# Antibody substitutions against a Listeria immunoglobulin-like domain

The target is an immunoglobulin-like domain-containing protein from Listeria seeligeri: MTTGTVLLDNRVATKLTANIYNLASDQTVSRQAGTDIACVKIYVNGELKRQTNVVDGAYGIYAKDVTTKVSDEVVIVGYSSQGYECNCVIVPVSNEV

Starting antibody Fv (each chain numbered sequentially; H: heavy, L: light, target residues unprefixed): VH: QVQLVESGGGLVKPGGSLRLSCAASGFTITDNAMSWVRQAPGKGLEWVGRINSEFDDFTTDYAAPVKGRFTFSRDDSKNTLYLQMSSLKTEDTALYYCTTVKFDKHLPNGLKSYWGQGTLVTVSS VL: DIQMTQSPSSLSASVGDRVTITCRASQSISNFLNWYQQKPGKAPKFLIYAASTLAGGVPSRFRGSGSGTDFTLTISSLQPEDFATYYCQQYYSSVRTFGQGTKVEIK

Here is the predicted structure of the unmutated complex.
């Protein structure tokens, strides 16, 4: 995200959050994306699974068919309307009854 | 249950001012962008504008016909959205709705919109 | 501003009919399109976002398609409760705009 010695504060310029995904009860990864983010993509273990659009700062992306283990590495990546990657967030996966 | 209730509509003369409120219950508006949509009698929907949450620094966007005359604000501690209208024109006559979208992570497709019943603003000599 | 043009302005159909409504944008909006349903005397109801994704609780007989400038809402088997006016809305621009609406009357 940054190059060289320049420090940038991503949290101020572009925000992206996601819920903890509970394998027992949840079907979607959802939360908020800052105004620069037009769409989000979900990656599981490095593989792109699907994408969705942000609607008034809210997004939700179906995940029940793509993550099944607490050990899965789940990442949401946000993109601008022009296709530039703005930020990403690791999705914690739990399995609590 | 999620509910939005608009109030403050009424009859006002051209050039006048009016303040609308939208009270939310069943959720806190803190994390939500909130929008206003109006509908003139017998006409279609017209987007008025949006005020974002603190997540996006409360930034606003307005439709061209109302820009400079309408001001959105919100008081998250009162769970209430406000629309201040000034320099009102007869073409501002409409039923004014507040609206928002919310997501339910327990559903495979849980995006829903919530709307109030609307409050009527009549601008007439 | 991005103009949204719906067609037809109104239509009449029987219960069980397949109904198709179109929406055209004045410029490409990718798939940043919503569909709303509004019944007489009621607030609008969100049907579809991202051109084709059903909102929560919307019956599967509703289907959205298209991208770019041309979009379609289809009701596969019209029900009595589907008598309403339907609106498209673009949300590609920070300044949203609605189409003028399509009134669906059931005979």

All structures and binding outcomes here are computed predictions, and none has been measured.

## H:S53→Y + H:D104→E

Problem: H:S53 in CDR-H2 grazes Q32, and H:D104 in CDR-H3 grazes T28. Is a gain, a loss or no change predicted?

Solution: A loss, so the starting design remains the baseline. H:Y53 packs against Q32 and hydrogen-bonds to the A33 backbone, while H:E104 makes no lasting contact. Neighboring H:F55 loses A33 and G34, suggesting that the tyrosine crowds it.

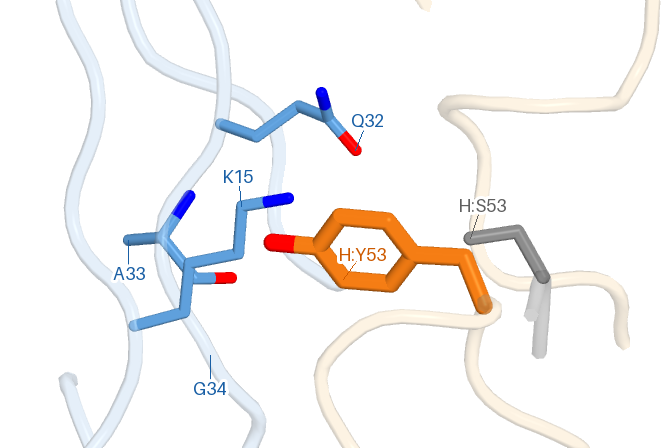
H:S53→Y near K15, Q32, A33 and G34, with the old side chain gray, the new one orange and target residues blue. In every panel, a dashed line is a polar contact in that particular model; the text follows the consensus of the predictions, so the two can differ.

## L:N31→Y + L:Y91→W

Problem: L:N31 in CDR-L1 hydrogen-bonds to N53, and L:Y91 in CDR-L3 rests on V55. Should we expect these substitutions to improve binding?

Solution: No, expect a steep decline. The variant cannot be placed reliably on the target. Either larger side chain may fit poorly, but no contacts are available to show it.

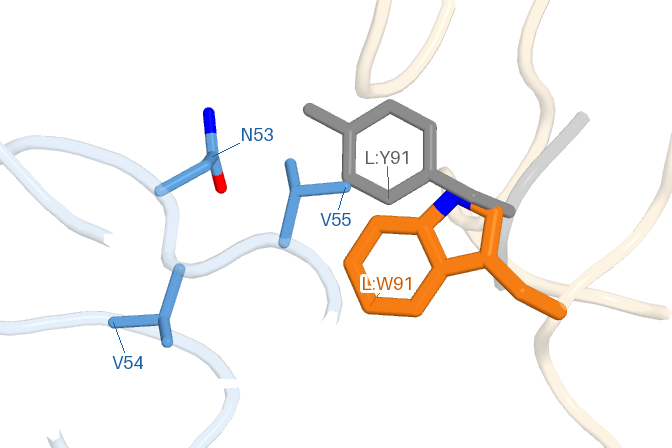
L:Y91→W near N53, V54 and V55.

## H:F58→Y + H:H106→N + L:F32→W

Problem: H:F58 in CDR-H2 has no stable contact. H:H106 in CDR-H3 lies against S25 and hydrogen-bonds to D26 and Q27, while L:F32 in CDR-L1 touches A38 and N53. Is predicted binding worse or better?

Solution: Much worse. H:Y58 remains unengaged, H:N106 loses the histidine's contacts, and L:W32 trades N53 for S81. Loosening the hold on the S25–Q27 loop is one plausible cause.

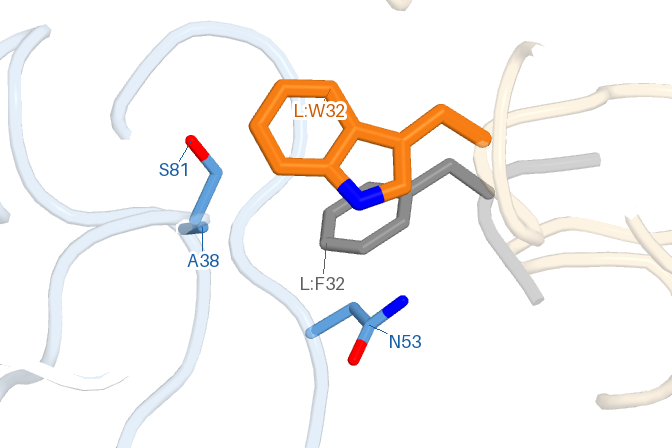
L:F32→W near A38, N53 and S81.

## H:N52→H + H:F55→Q

Problem: In CDR-H2, H:N52 brushes T35. H:F55 covers K15, T17, Q32, A33 and G34, with a backbone hydrogen bond to K15. Is a gain, a loss or no change expected?

Solution: A large loss. H:H52 packs against T35, but H:Q55 retains only packing with K15. A flexible polar side chain probably cannot replace the ring's broad surface.

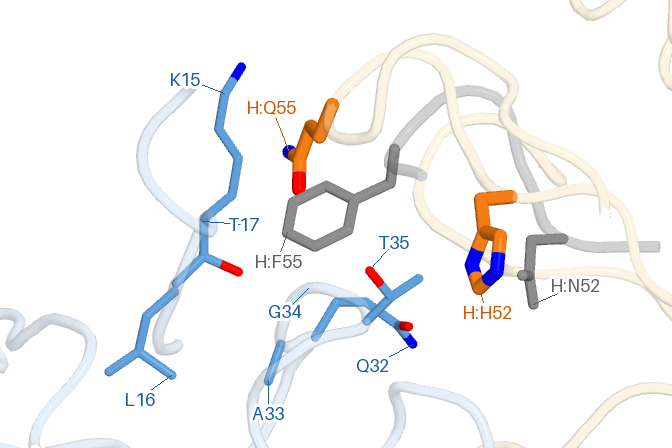
H:N52→H + H:F55→Q near K15, T17, Q32, A33, G34 and T35.

## H:R50→Y + H:N52→S

Problem: These CDR-H2 residues only skim D56 and T35, respectively. Should we expect an improvement?

Solution: No, expect no meaningful change, and the baseline stays. Neither replacement holds a target contact. The original residues probably contribute little in this design.

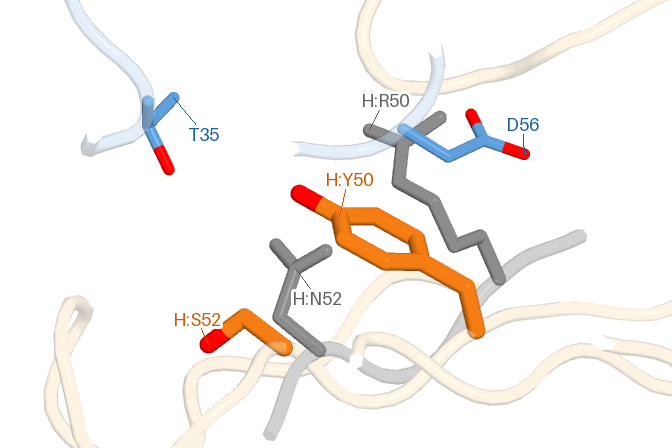
H:R50→Y + H:N52→S near T35 and D56.

## H:F55→N + L:N31→Q + L:R96→K

Problem: H:F55 spans K15, T17 and Q32–G34, L:N31 hydrogen-bonds to N53, and L:R96 in CDR-L3 forms a salt bridge with D56. Is modelled binding worse or better?

Solution: Far worse. L:Q31 preserves its bond, but H:N55 holds only K15 and L:K96 scarcely reaches D56. Both the missing ring and the broken salt bridge may matter, since lysine keeps arginine's charge without its reach.

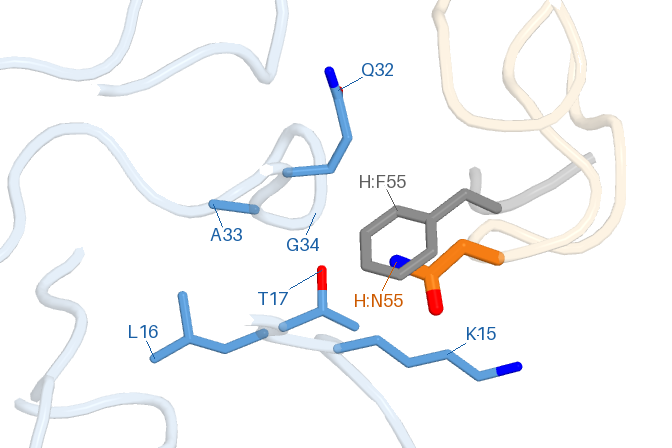
H:F55→N near K15, T17, Q32, A33 and G34.

## H:D104→N + H:H106→K

Problem: H:D104 grazes T28, and H:H106 engages S25, D26 and Q27. Is a gain, a loss or no change predicted?

Solution: A gain, and this variant becomes the baseline. H:N104 still grazes T28, while H:K106 keeps S25 and the backbone bond to Q27 but loses D26. The contacts do not explain the gain, though a more positive loop might suit the acidic D26.

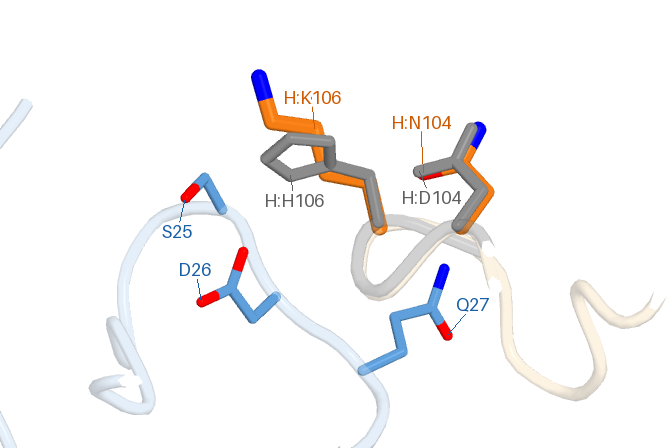
H:D104→N + H:H106→K near S25, D26 and Q27.

## H:F103→Y + L:V95→P

Problem: H:F103 in CDR-H3 lies on strand residues S30, A58, Y59 and G60. L:V95 in CDR-L3 has no stable contact. Should we expect an improvement?

Solution: Yes, improvement is expected, and both substitutions join the baseline. H:Y103 packs against S30 and R31, while L:P95 stays off the target. The H:N104 and H:L107 backbones gain hydrogen bonds to T28, and H:R50 forms a salt bridge with D56. Tyrosine's polar tip may seat the loop better, although proline could contribute by stiffening CDR-L3.

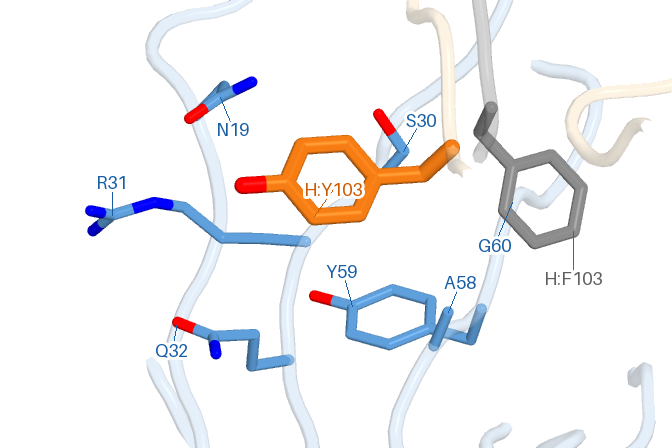
H:F103→Y near S30, R31, A58, Y59 and G60.

## H:N104→D + H:K105→R

Problem: The H:N104 backbone bonds to T28. H:K105, also in CDR-H3, touches N19, hydrogen-bonds to the I20 backbone, forms a salt bridge with D26 and pairs its backbone with Q27 and T28. Is predicted binding worse or better?

Solution: Much worse. H:R105 keeps most of these contacts but loses I20, and the H:D104 and H:L107 backbones no longer bond to T28. Arginine's bulkier tip may fit this site poorly.

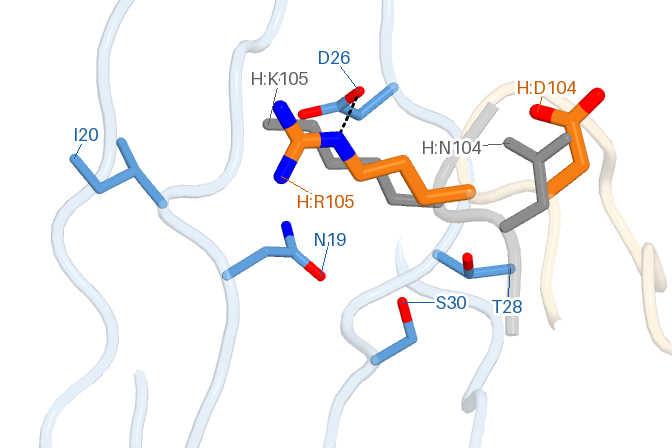
H:N104→D + H:K105→R near N19, I20, D26 and T28.

## H:N104→D + H:K106→H

Problem: H:N104 bonds through its backbone to T28. H:K106 touches S25 and bonds through its backbone to Q27. Is a gain, a loss or no change expected?

Solution: Essentially no change, so the baseline stays. Both backbone bonds survive, and H:H106 hydrogen-bonds to D26 and the S25 backbone. The earlier advantage of asparagine and lysine thus seems to depend on context. Aspartate is tolerated here, which points toward H:R105 as the previous variant's problem.

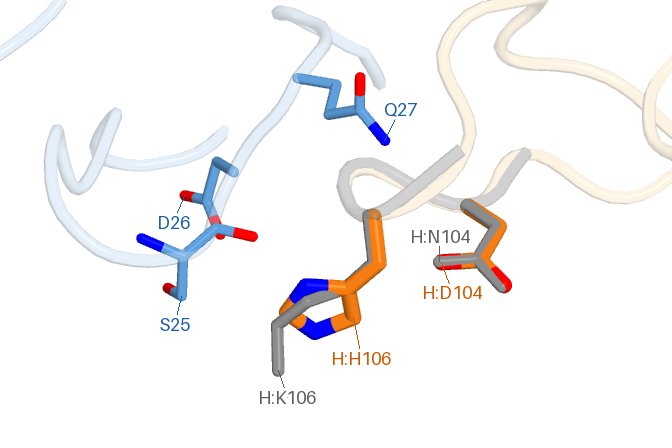
H:N104→D + H:K106→H near S25, D26 and Q27.

## H:N52→L + H:N109→E + H:L111→F

Problem: H:N52 brushes T35. In CDR-H3, H:N109 skims G60, and H:L111 packs against V55, A58 and Y59. Should we expect an improvement?

Solution: Yes, improvement is expected, and all three enter the baseline. H:L52 packs against D56, H:F111 settles on G60, and H:E109 only grazes T28 and G60. H:D31 in CDR-H1 gains a salt bridge with R31, and H:S53 a hydrogen bond to Q32. Glycine leaves room for a flat ring, which may help, but no substitution can be credited alone.

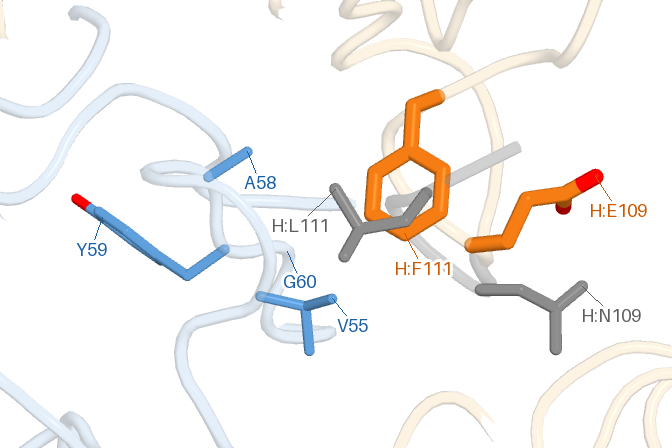
H:N109→E + H:L111→F near V55, A58, Y59 and G60.

## H:Y103→W + L:Y49→F

Problem: H:Y103 packs against S30, R31, Q32 and A58, while framework residue L:Y49 skims G60. Is computed binding worse or better?

Solution: Far worse. H:W103 lies over A58, Y59 and G60, and L:F49 has no lasting contact. The H:D31 salt bridge to R31 and the H:G110 backbone bond to S30 disappear. Tryptophan may be too large to take tyrosine's place along S30–Q32.

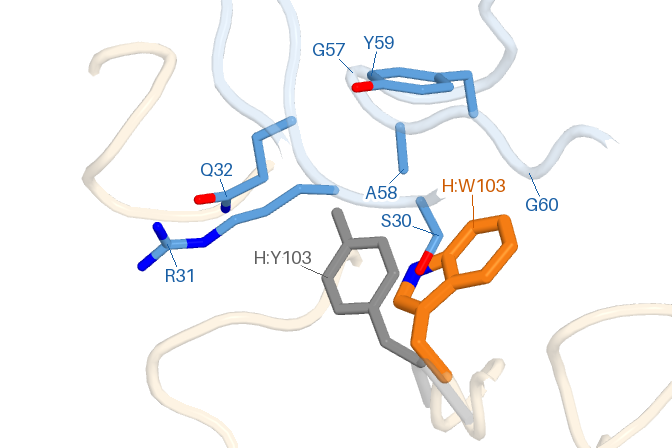
H:Y103→W near S30, R31, Q32, A58, Y59 and G60.

## H:Y103→F + H:N104→D + H:E109→N

Problem: H:Y103 covers S30–Q32 and A58. H:N104 lightly touches T28 and S30, as H:E109 does T28 and G60. Is a gain, a loss or no change predicted?

Solution: A large loss. H:F103 shifts to T28, S30 and G60, H:D104 grazes T28, and H:N109 disengages. The salt bridge to R31 again disappears. This fits a preference for tyrosine's hydroxyl, without isolating it.

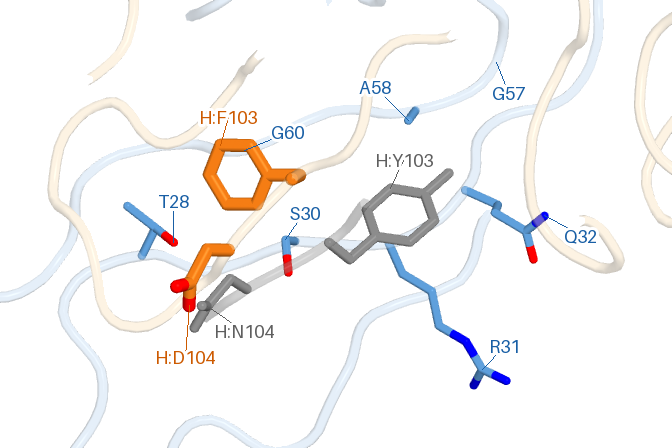
H:Y103→F + H:N104→D near T28, S30, R31, Q32, A58 and G60.

## H:F55→K + H:K106→S + L:F32→S

Problem: H:F55 covers K15, T17, Q32 and A33, H:K106 holds S25 and Q27, and L:F32 packs against T52 and N53. Should we expect an improvement?

Solution: No, expect a sharp decline. No dependable binding pose emerges. Removing two aromatic rings probably costs packing, and H:K55 could repel K15.

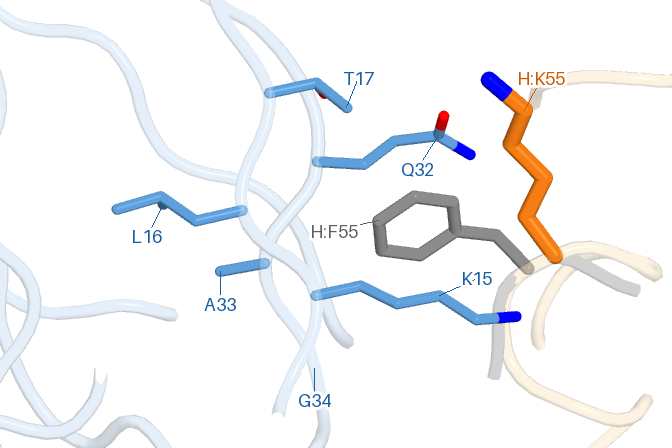
H:F55→K near K15, T17, Q32 and A33, with the variant superimposed on the baseline's pose.

## H:L52→Q + H:K105→R

Problem: H:L52 rests against D56, and H:K105 engages N19, I20 and D26–T28. Is predicted binding worse or better?

Solution: Much worse. H:Q52 hydrogen-bonds to T35 instead, and H:R50 loses its packing against D56. H:R105 keeps all of lysine's contacts, even I20, so these do not explain the decline. Both arginine variants fare badly, but each carries a second substitution.

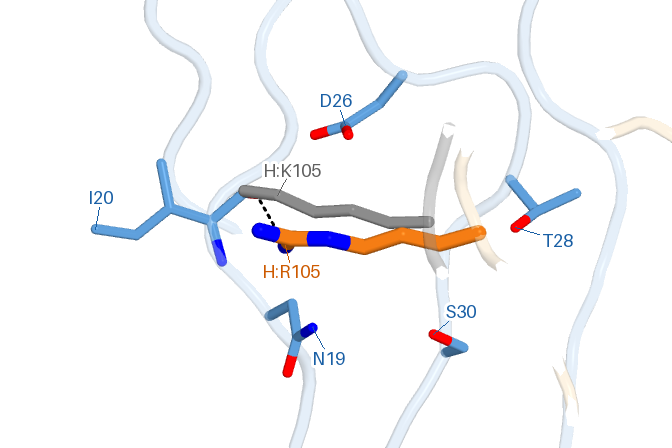
H:K105→R near N19, I20, D26 and T28.

## What this target wants from a binder

The best design carries H:N52→L + H:F103→Y + H:D104→N + H:H106→K + H:N109→E + H:L111→F + L:V95→P and is predicted to bind far better than the start.

Final sequence: VH: QVQLVESGGGLVKPGGSLRLSCAASGFTITDNAMSWVRQAPGKGLEWVGRILSEFDDFTTDYAAPVKGRFTFSRDDSKNTLYLQMSSLKTEDTALYYCTTVKYNKKLPEGFKSYWGQGTLVTVSS VL: DIQMTQSPSSLSASVGDRVTITCRASQSISNFLNWYQQKPGKAPKFLIYAASTLAGGVPSRFRGSGSGTDFTLTISSLQPEDFATYYCQQYYSSPRTFGQGTKVEIK

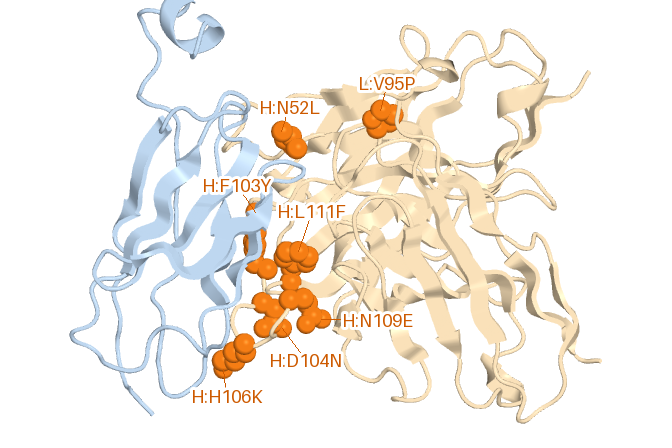
The final complex, with the target pale blue, the binder pale orange and side chains that differ from the start as orange spheres.

The predictions favor a CDR-H3 whose backbone hydrogen-bonds to Q27, T28 and S30, with lysine at H:105 pairing with D26 and lysine or histidine at H:106 beside S25. They also favor aromatic packing: H:F55 over K15, T17, Q32 and A33, H:Y103 along S30–Q32, H:F111 on G60, L:F32 against T52 and N53, and L:Y91 on V55. Complementary charges complete the modelled interface, with H:R50 and L:R96 meeting D56 beside H:L52, and H:D31 meeting R31.

The predictions argue against polar replacements for H:F55, short polar residues at H:106, tyrosine at H:53, and tryptophan at H:103, L:32 or L:91. Even swaps that preserve charge, H:K105→R and L:R96→K, look unfavorable. Because every variant combines substitutions, each single-position preference remains an inference.